Student: A tryptophan sits in a loop at this site on our target, an sce7726 family protein from Actinomycetes. We start from a 63-residue minibinder.

Target: MVRDTDVRRGLRVAIESRIGDGRHLLVPEVDIRWTVPARADALLIGERICGFEIKSDVDSLARLPRQVEAYGQVVERAYLVVGERHLLKASEIVPPWWHIWSASWRGEDVQVRETRRGRLNPAVNPVAVTSFLSRAQLTSRLSQLGETGLSSKTVDELRLLLVGRLGKRRTISFAREGMLDRVDWQRRSIVN

Starting binder: MKLEEFSPEGQREILEALVEFPMPNFNKVGRENRDAILKAAAEIAKDDPEFGAKILARVEAAR

In silico complex, binder last:
């Protein structure tokens, strides 16, 4: 029977074996502060914004549907990391674009292995993704793009300006870079 | 913010963000840019009538 701490240890090993040579941060316990709030168990920021939700064998699935909605606002890929007791039921709850990794004991170690390959989030919200960035990060980029009068604008107006100037893809790419540059996240990262 | 200062592609991206995703301040942007949004919605409706209709509904709600 895997517990949360055991799953987290196995998850880190699995992530470390799969990340490439580029910049990345693995940040535990990240608040999603958008219209559907939640706390992500971990975010991996690198080539994509990846969210990880952990459901150990002793965890309830009651909050999973709301967590699916919350992650879907802000991540490019989502991973359910689930103990075998919950695998079938949790697989029915998360949509097909979610990856599923199962966690089980193998000797004294928890092995985390891919059970279902997902895909890119079809509905990631570029404005919501910028909620991970500070106002200063937004105004600095907009000023570089030639925008003026930024001090009088609300943060939501700044996010819309950014989407209008960069489009969805480049806005998300800018947000990834800004997340990688967060000093508080660099200090909290459990890889790197 | 002045919607007409953006390219047609930028305008569509802004409108998609405003219409397809919840935003706290849509009413302010809608009031400030009503004519530009209505013009953009008419052009979008030529190729995507459903999205055009969603834009119009959100503009009316922002009166």
């Amino acid at each position: 029977m895997v517990r949360d701490t055991d799953v987290r240890r196995g998850l880190r090993v699995a992530i470390e074996s799969r990340i490439g040579d580029g910049r990345h941060l693995l940040v535990p316990e990240v608040d999603i502060r958008w219209t559907v709030p939640a706390r992500a168990d971990a975010l991996l920021i690198g080539e994509r914004i990846c969210g990880f939700e952990i459901k150990s064998d002793v965890d309830s699935l009651a909050r999973l549907p709301r967590q699916v909605e919350a992650y879907g606002q802000v991540v490019e890929r989502a991973y359910l990391v689930v103990g075998e007791r919950h695998l079938l039921k949790a697989s029915e709850i998360v949509p097909p674009w979610w990856h599923i990794w199962s966690a089980s004991w193998r000797g004294e170690d928890v092995q985390v292995r891919e059970t279902r390959r997902g895909r890119l989030n079809p509905a990631v919200n570029p404005v919501a993704v910028t909620s991970f960035l500070s106002r200063a990060q937004l105004t600095s980029r907009l000023s570089q793009l030639g925008e003026t009068g930024l001090s009088s604008k609300t943060v939501d107006e700044l996010r819309l300006l950014l989407v209008g100037r960069l489009g969805k893809r480049r806005t998300i790419s800018f947000a990834r870079e800004g997340m990688l540059d967060r000093v508080d996240w660099q200090r909290r990262s459990i890889v790197n | 913010m002045k919607l007409e200062e953006f390219s047609p592609e930028g305008q569509r991206e802004i409108l998609e963000a405003l219409v397809e995703f919840p935003m706290p301040n849509f009413n302010k942007v809608g009031r400030e840019n009503r004519d530009a949004i209505l013009k953009a919605a008419a052009e979008i409706a030529k190729d995507d009538p459903e999205f055009g209709a969603k834009i119009l509904a959100r503009v009316e709600a922002a009166r």

How do we judge mutations to the binder?

Tutor: Each design is compared with the reference, the best so far. All structures and binding outcomes here are computer predictions, not measurements.

Student: What does Ile14→Arg do in the binder's first helix?

Tutor: It is predicted to impair binding. Neither this design nor the start docks in a reliable position, so contacts cannot say why.

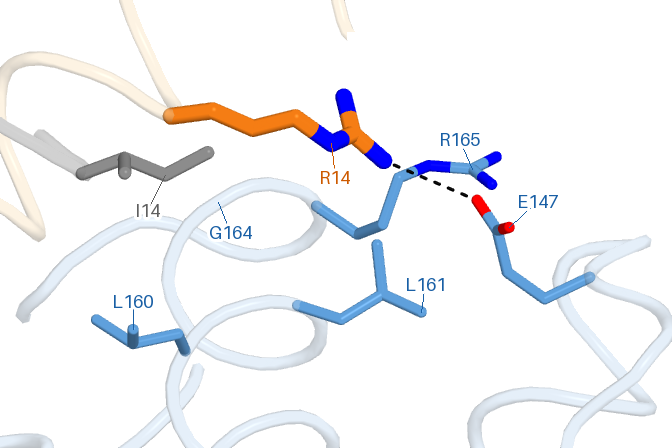
Ile14→Arg near target Leu160, Leu161 and Arg165, with the old side chain gray, the new one orange and target residues blue. Dashes in these pictures mark polar contacts in a single prediction; the discussion ignores those that don't recur across predictions.

Student: And Lys28→Leu, in the second helix?

Tutor: It ranks about level. The leucine finds no lasting partner on the target.

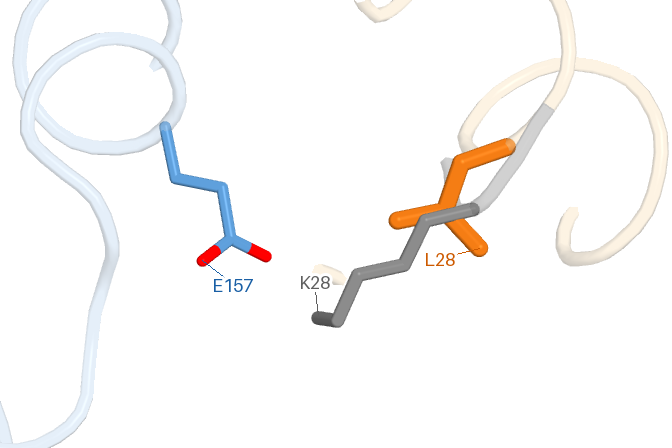
Lys28→Leu with target Glu157.

Student: What about Met1→Ala, at the N-terminus?

Tutor: That is a predicted loss. It shortens a flexible, oily side chain, but the docking is too uncertain to show what goes missing.

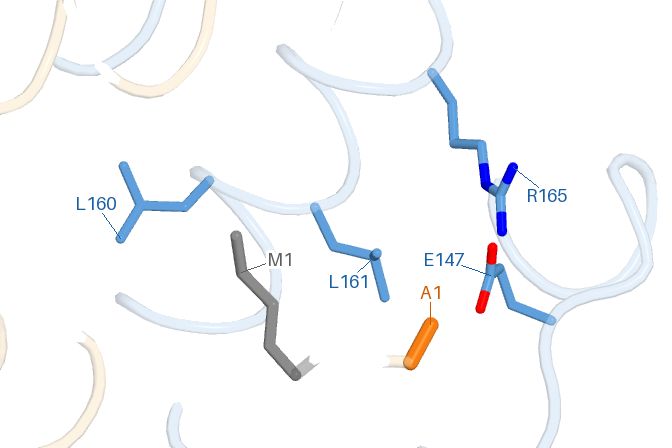
Met1→Ala with target Glu147, Leu160, Leu161 and Arg165.

Student: How does Phe6→Trp + Glu13→Tyr + Met23→Arg fare?

Tutor: The ranking hardly moves, although contacts can now be read. Trp6, in a loop, lies against the target's Leu161, Gly164 and Arg165, and helical Tyr13 against its Pro126, Val163, Gly167 and Lys168. Arg23, in another loop, meets target Trp34 and forms a salt bridge with Asp156, but nearby Arg159 may repel it. The separate effects are unknown, and we keep the start.

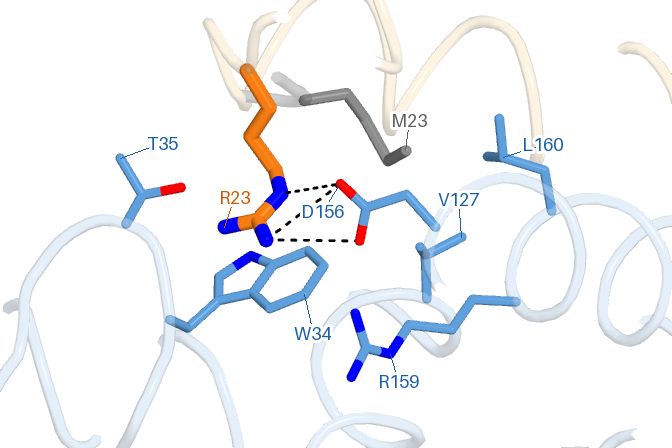
Met23→Arg with target Trp34, Asp156 and Arg159.

Student: What if Ile14→Thr puts a small polar group in the first helix?

Tutor: Predicted binding is essentially unchanged. Threonine is tolerated better than arginine was, though the placement remains unresolved.

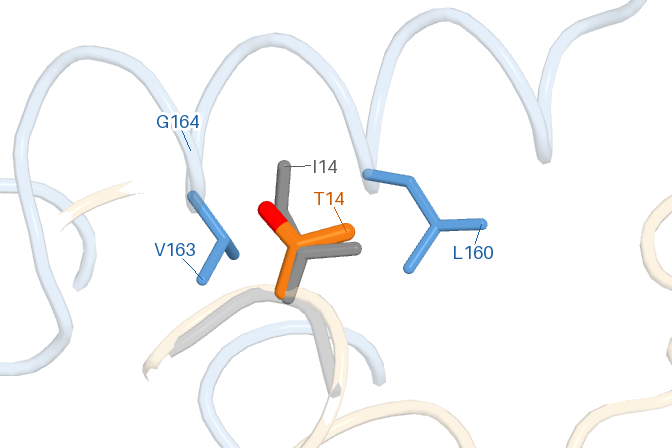
Ile14→Thr with target Leu160, Val163 and Gly164.

Student: And Val29→Met, in the second helix?

Tutor: It ties with the reference. The longer side chain brings no dependable docking to interpret.

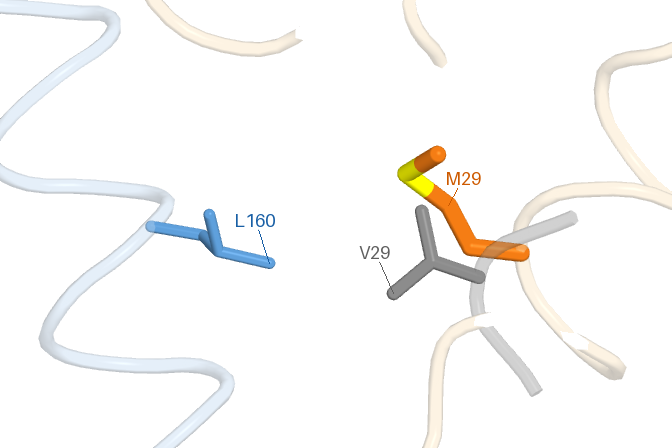
Val29→Met with target Leu160.

Student: Phe21→Tyr adds a hydroxyl in the loop after the first helix. What happens?

Tutor: It is predicted to improve binding and becomes the reference. The binder now settles into place, with Tyr21 against the target's Ala123, Val124 and Asn125 and hydrogen-bonded to the Ala123 backbone. A ring with a polar tip plausibly suits this loop, offering both a flat surface and a partner for exposed backbone.

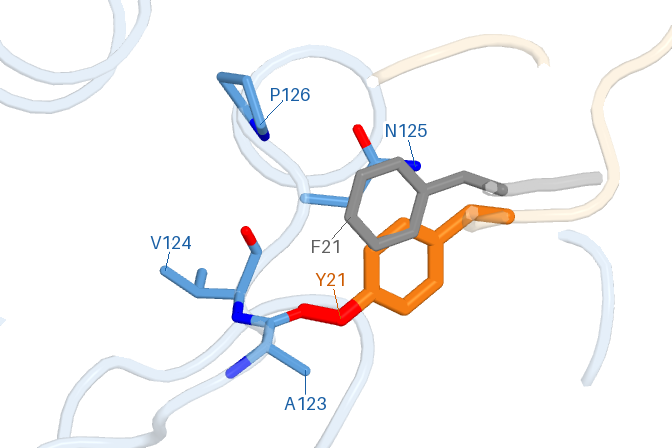
Phe21→Tyr with target Ala123, Val124, Asn125 and Pro126.

Student: What does Phe6→Met do?

Tutor: It ranks about the same, so Phe6 stays. Both side chains touch the target's Leu161, Gly164 and Arg165, suggesting that a ring is optional here. Binder Glu13 loses a hydrogen bond to the target's Lys168 backbone, and binder Pro24 leaves target Asp156, at no evident cost.

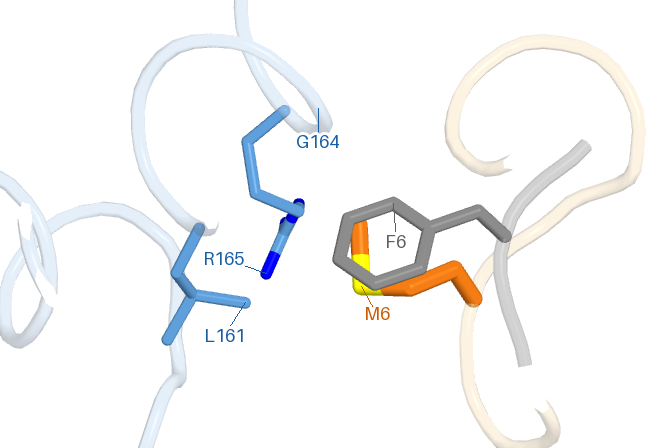
Phe6→Met with target Leu161, Gly164 and Arg165.

Student: And Gly10→Thr, in the first helix?

Tutor: A predicted gain, which we carry forward. Glycine only grazed target Gly164, whereas threonine reaches Arg165, perhaps filling a gap. Binder Met1 also picks up the target's Lys153 and Glu157, Phe6 trades target Gly164 and Arg165 for Glu147, and Glu13 leaves target Gly167. The benefit may therefore involve a wider reseating.

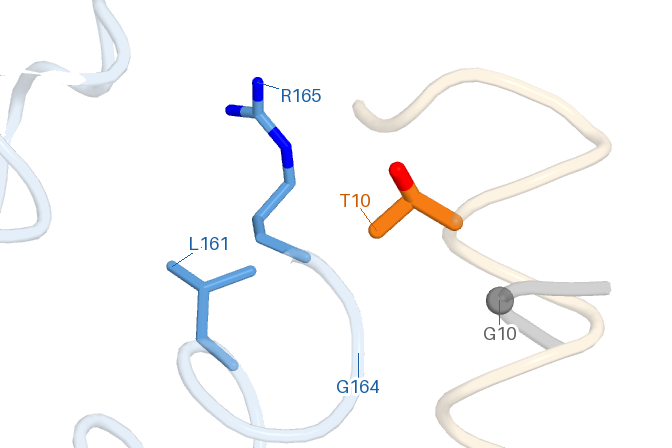
Gly10→Thr with target Leu161, Gly164 and Arg165.

Student: What about Ala17→Gly + Tyr21→Val + Met23→Phe?

Tutor: It ranks far lower, and the binder no longer docks convincingly. In the reference, helical Ala17 brushes the target's Leu160 and Val163, Tyr21 covers its Asn125, Pro126 and Val127, and Met23 touches its Trp34, Asp156 and Leu160. Glycine may loosen the helix, valine lacks tyrosine's reach, and phenylalanine is stiffer than methionine, but no single mutation can be blamed.

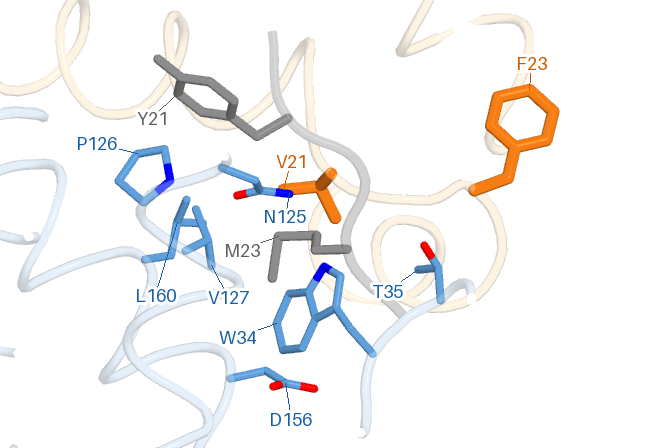
Met23→Phe and Tyr21→Val, overlaid on the reference pose, with target Trp34, Asn125, Pro126 and Val127.

Student: And Met1→His?

Tutor: It is expected to reduce affinity sharply. Methionine rests on the target's Lys153, Glu157 and Leu160, and its backbone hydrogen-bonds to Glu157. Histidine instead touches and hydrogen-bonds to target Ser152, while binder Phe6, Thr10 and Ile14 each lose a contact. Since alanine also ranked lower, a long nonpolar chain seems to anchor this end.

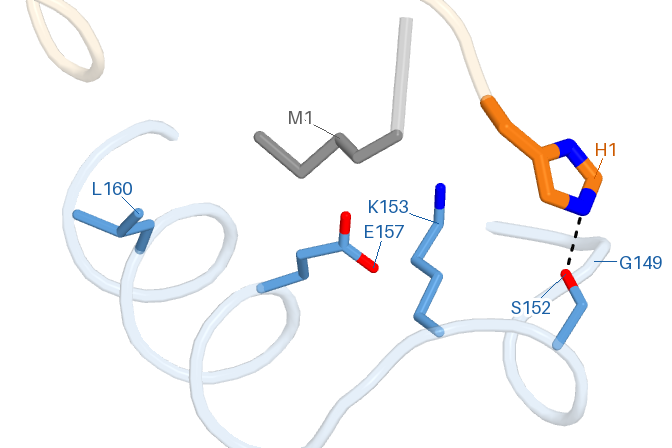
Met1→His with target Ser152, Lys153, Glu157 and Leu160.

Student: Glu16→Lys reverses a charge on the first helix. How does it rank?

Tutor: Higher, making it the new reference. Neither side chain stays in touch with the target, so contacts don't explain this.

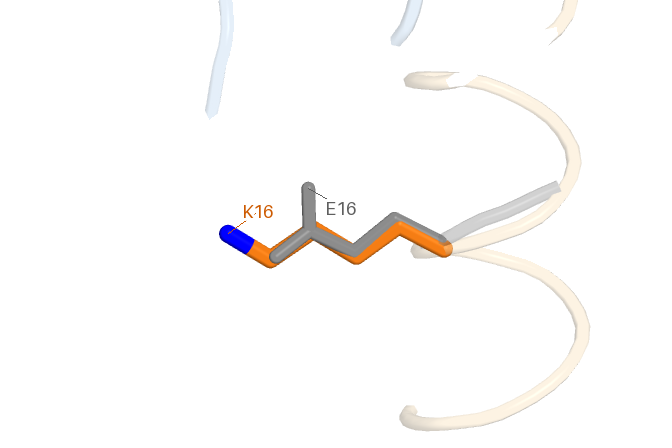
Glu16→Lys, with no target residue close enough to draw.

Student: What about Asn25→Gln, in the loop between the first two helices?

Tutor: It is expected to enhance affinity, and we keep it. Asparagine's hydrogen bond to target Asp156 becomes a simple contact. Binder Pro22 also loses backbone hydrogen bonds to target Trp34 and Asn125, and Met23 leaves Asp156. However, binder Phe26 now nestles against the target's Val127, Asp156 and Leu160. Burying that ring may outweigh the lost bonds.

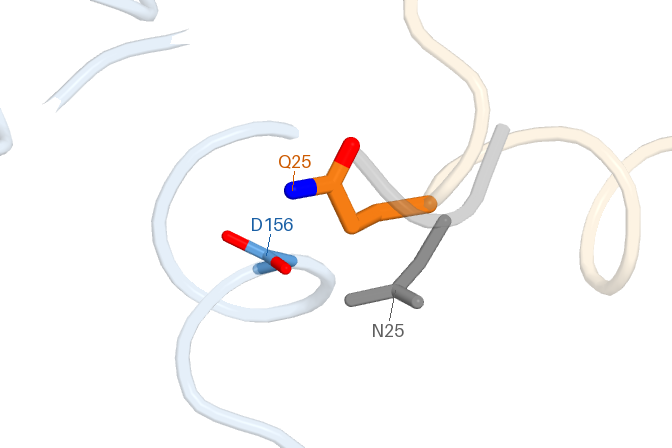
Asn25→Gln with target Asp156.

Student: Then what does Phe26→Met do?

Tutor: It brings a large predicted loss. Methionine holds none of the ring's contacts. Binder Pro22 regains its hydrogen bonds and Met23 reaches target Val127, yet these don't compensate. Unlike position 6, this spot appears to need a broad, rigid side chain.

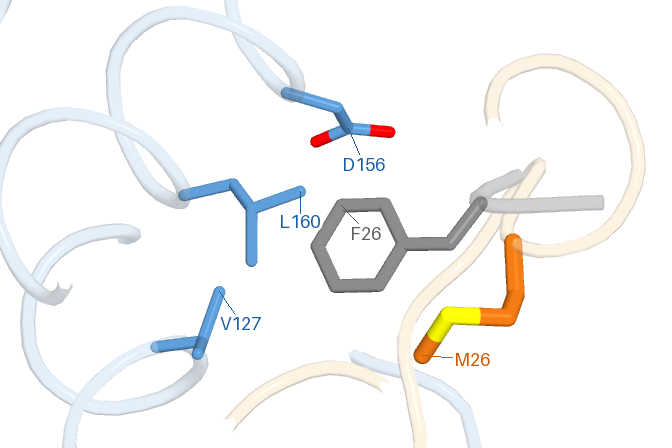
Phe26→Met with target Val127, Asp156 and Leu160.

Student: And Glu13→Lys?

Tutor: This is predicted to improve binding, so the reference takes it on. Both side chains touch target Gly164, and lysine sits near the like-charged Arg165, so local charge is no obvious explanation. A shift in fit might be: binder Ile14 gains target Leu161, and Ala17 and Tyr21 gain Val163, although Thr10 leaves target Arg165 and Tyr21 leaves Asn125.

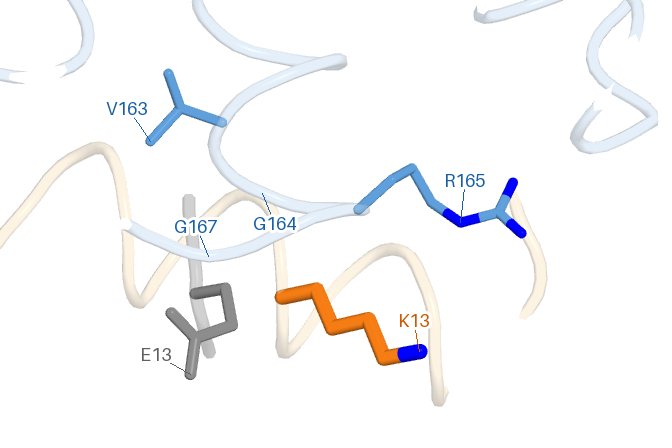
Glu13→Lys with target Val163, Gly164, Arg165 and Gly167.

Student: What about Ala40→Arg, in the second helix?

Tutor: The prediction is flat, and alanine stays. Neither residue engages the target consistently.

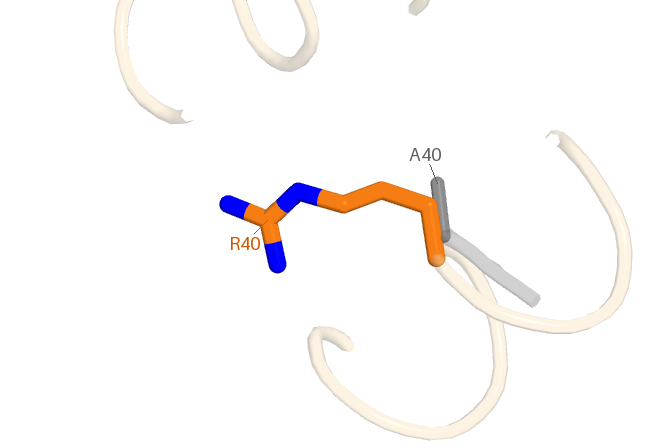
Ala40→Arg, with no target residue near enough to show.

Student: How does Glu9→Lys + Lys13→Glu + Val29→Phe compare?

Tutor: It ranks higher and replaces the reference. Lys9, on the first helix, has no regular target partner, just like the glutamate before it. Glu13 still touches target Gly164, without lysine's charge conflict, and Phe29 presents a larger surface than valine to target Leu160. Binder Thr10 gains target Gly164 and Arg165, and Tyr21 hydrogen-bonds to the target's Val124 backbone, while the binder gives up contacts with Leu161, Val163 and Val127 through Ile14, Ala17 and Tyr21. Credit cannot be divided, especially as lysine at 13 was favored on its own.

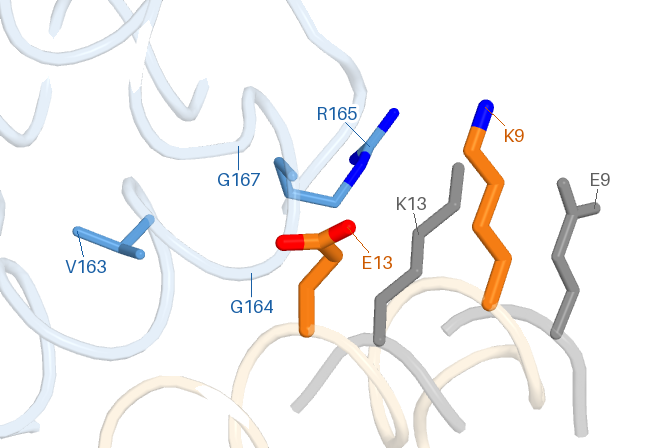
Lys13→Glu and Glu9→Lys with target Val163, Gly164, Arg165 and Gly167.

Student: Which design is best overall?

Tutor: That one, which ranks far above the start and has a confidently modelled interface. It carries Glu9→Lys + Gly10→Thr + Glu16→Lys + Phe21→Tyr + Asn25→Gln + Val29→Phe.

Final binder: MKLEEFSPKTQREILKALVEYPMPQFNKFGRENRDAILKAAAEIAKDDPEFGAKILARVEAAR

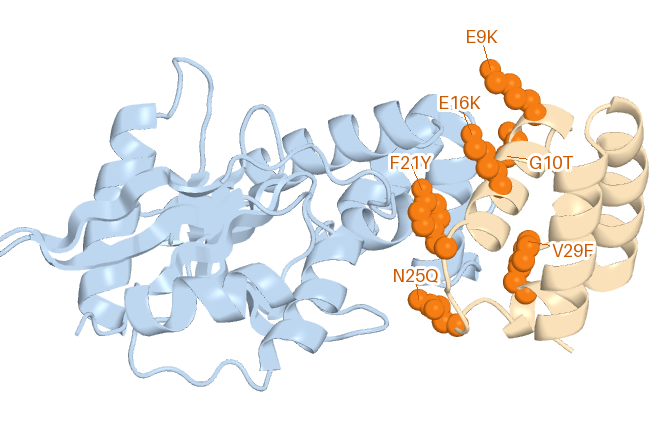
The whole final complex, with the target pale blue, the binder pale orange and side chains that differ from the start as orange spheres.

Student: So what does this target want from a binder?

Tutor: The predictions favor a nonpolar cluster around the target's Leu160, supplied by binder Ile14, Leu18, Phe26 and Phe29, with the clearest case for a ring at 26. They favor tyrosine at 21, lying along the target's Val124 to Pro126 and hydrogen-bonding to its Val124 backbone and Lys168. Binder Met23 and Gln25 flank target Trp34, with glutamine preferred to asparagine.

At the other end, they favor methionine at 1 against the target's Lys153, Glu157 and Leu161, a sizeable hydrophobic residue at 6, and threonine over glycine at 10. Lysine at 16 is favored without a visible contact, and the best charge at 13 may depend on its neighbors.

They argue against alanine or histidine at 1, arginine at 14, methionine at 26, and the combination of Gly17, Val21 and Phe23. Hydrogen bonds gained at the expense of close hydrophobic contact tend to be a poor trade in these predictions.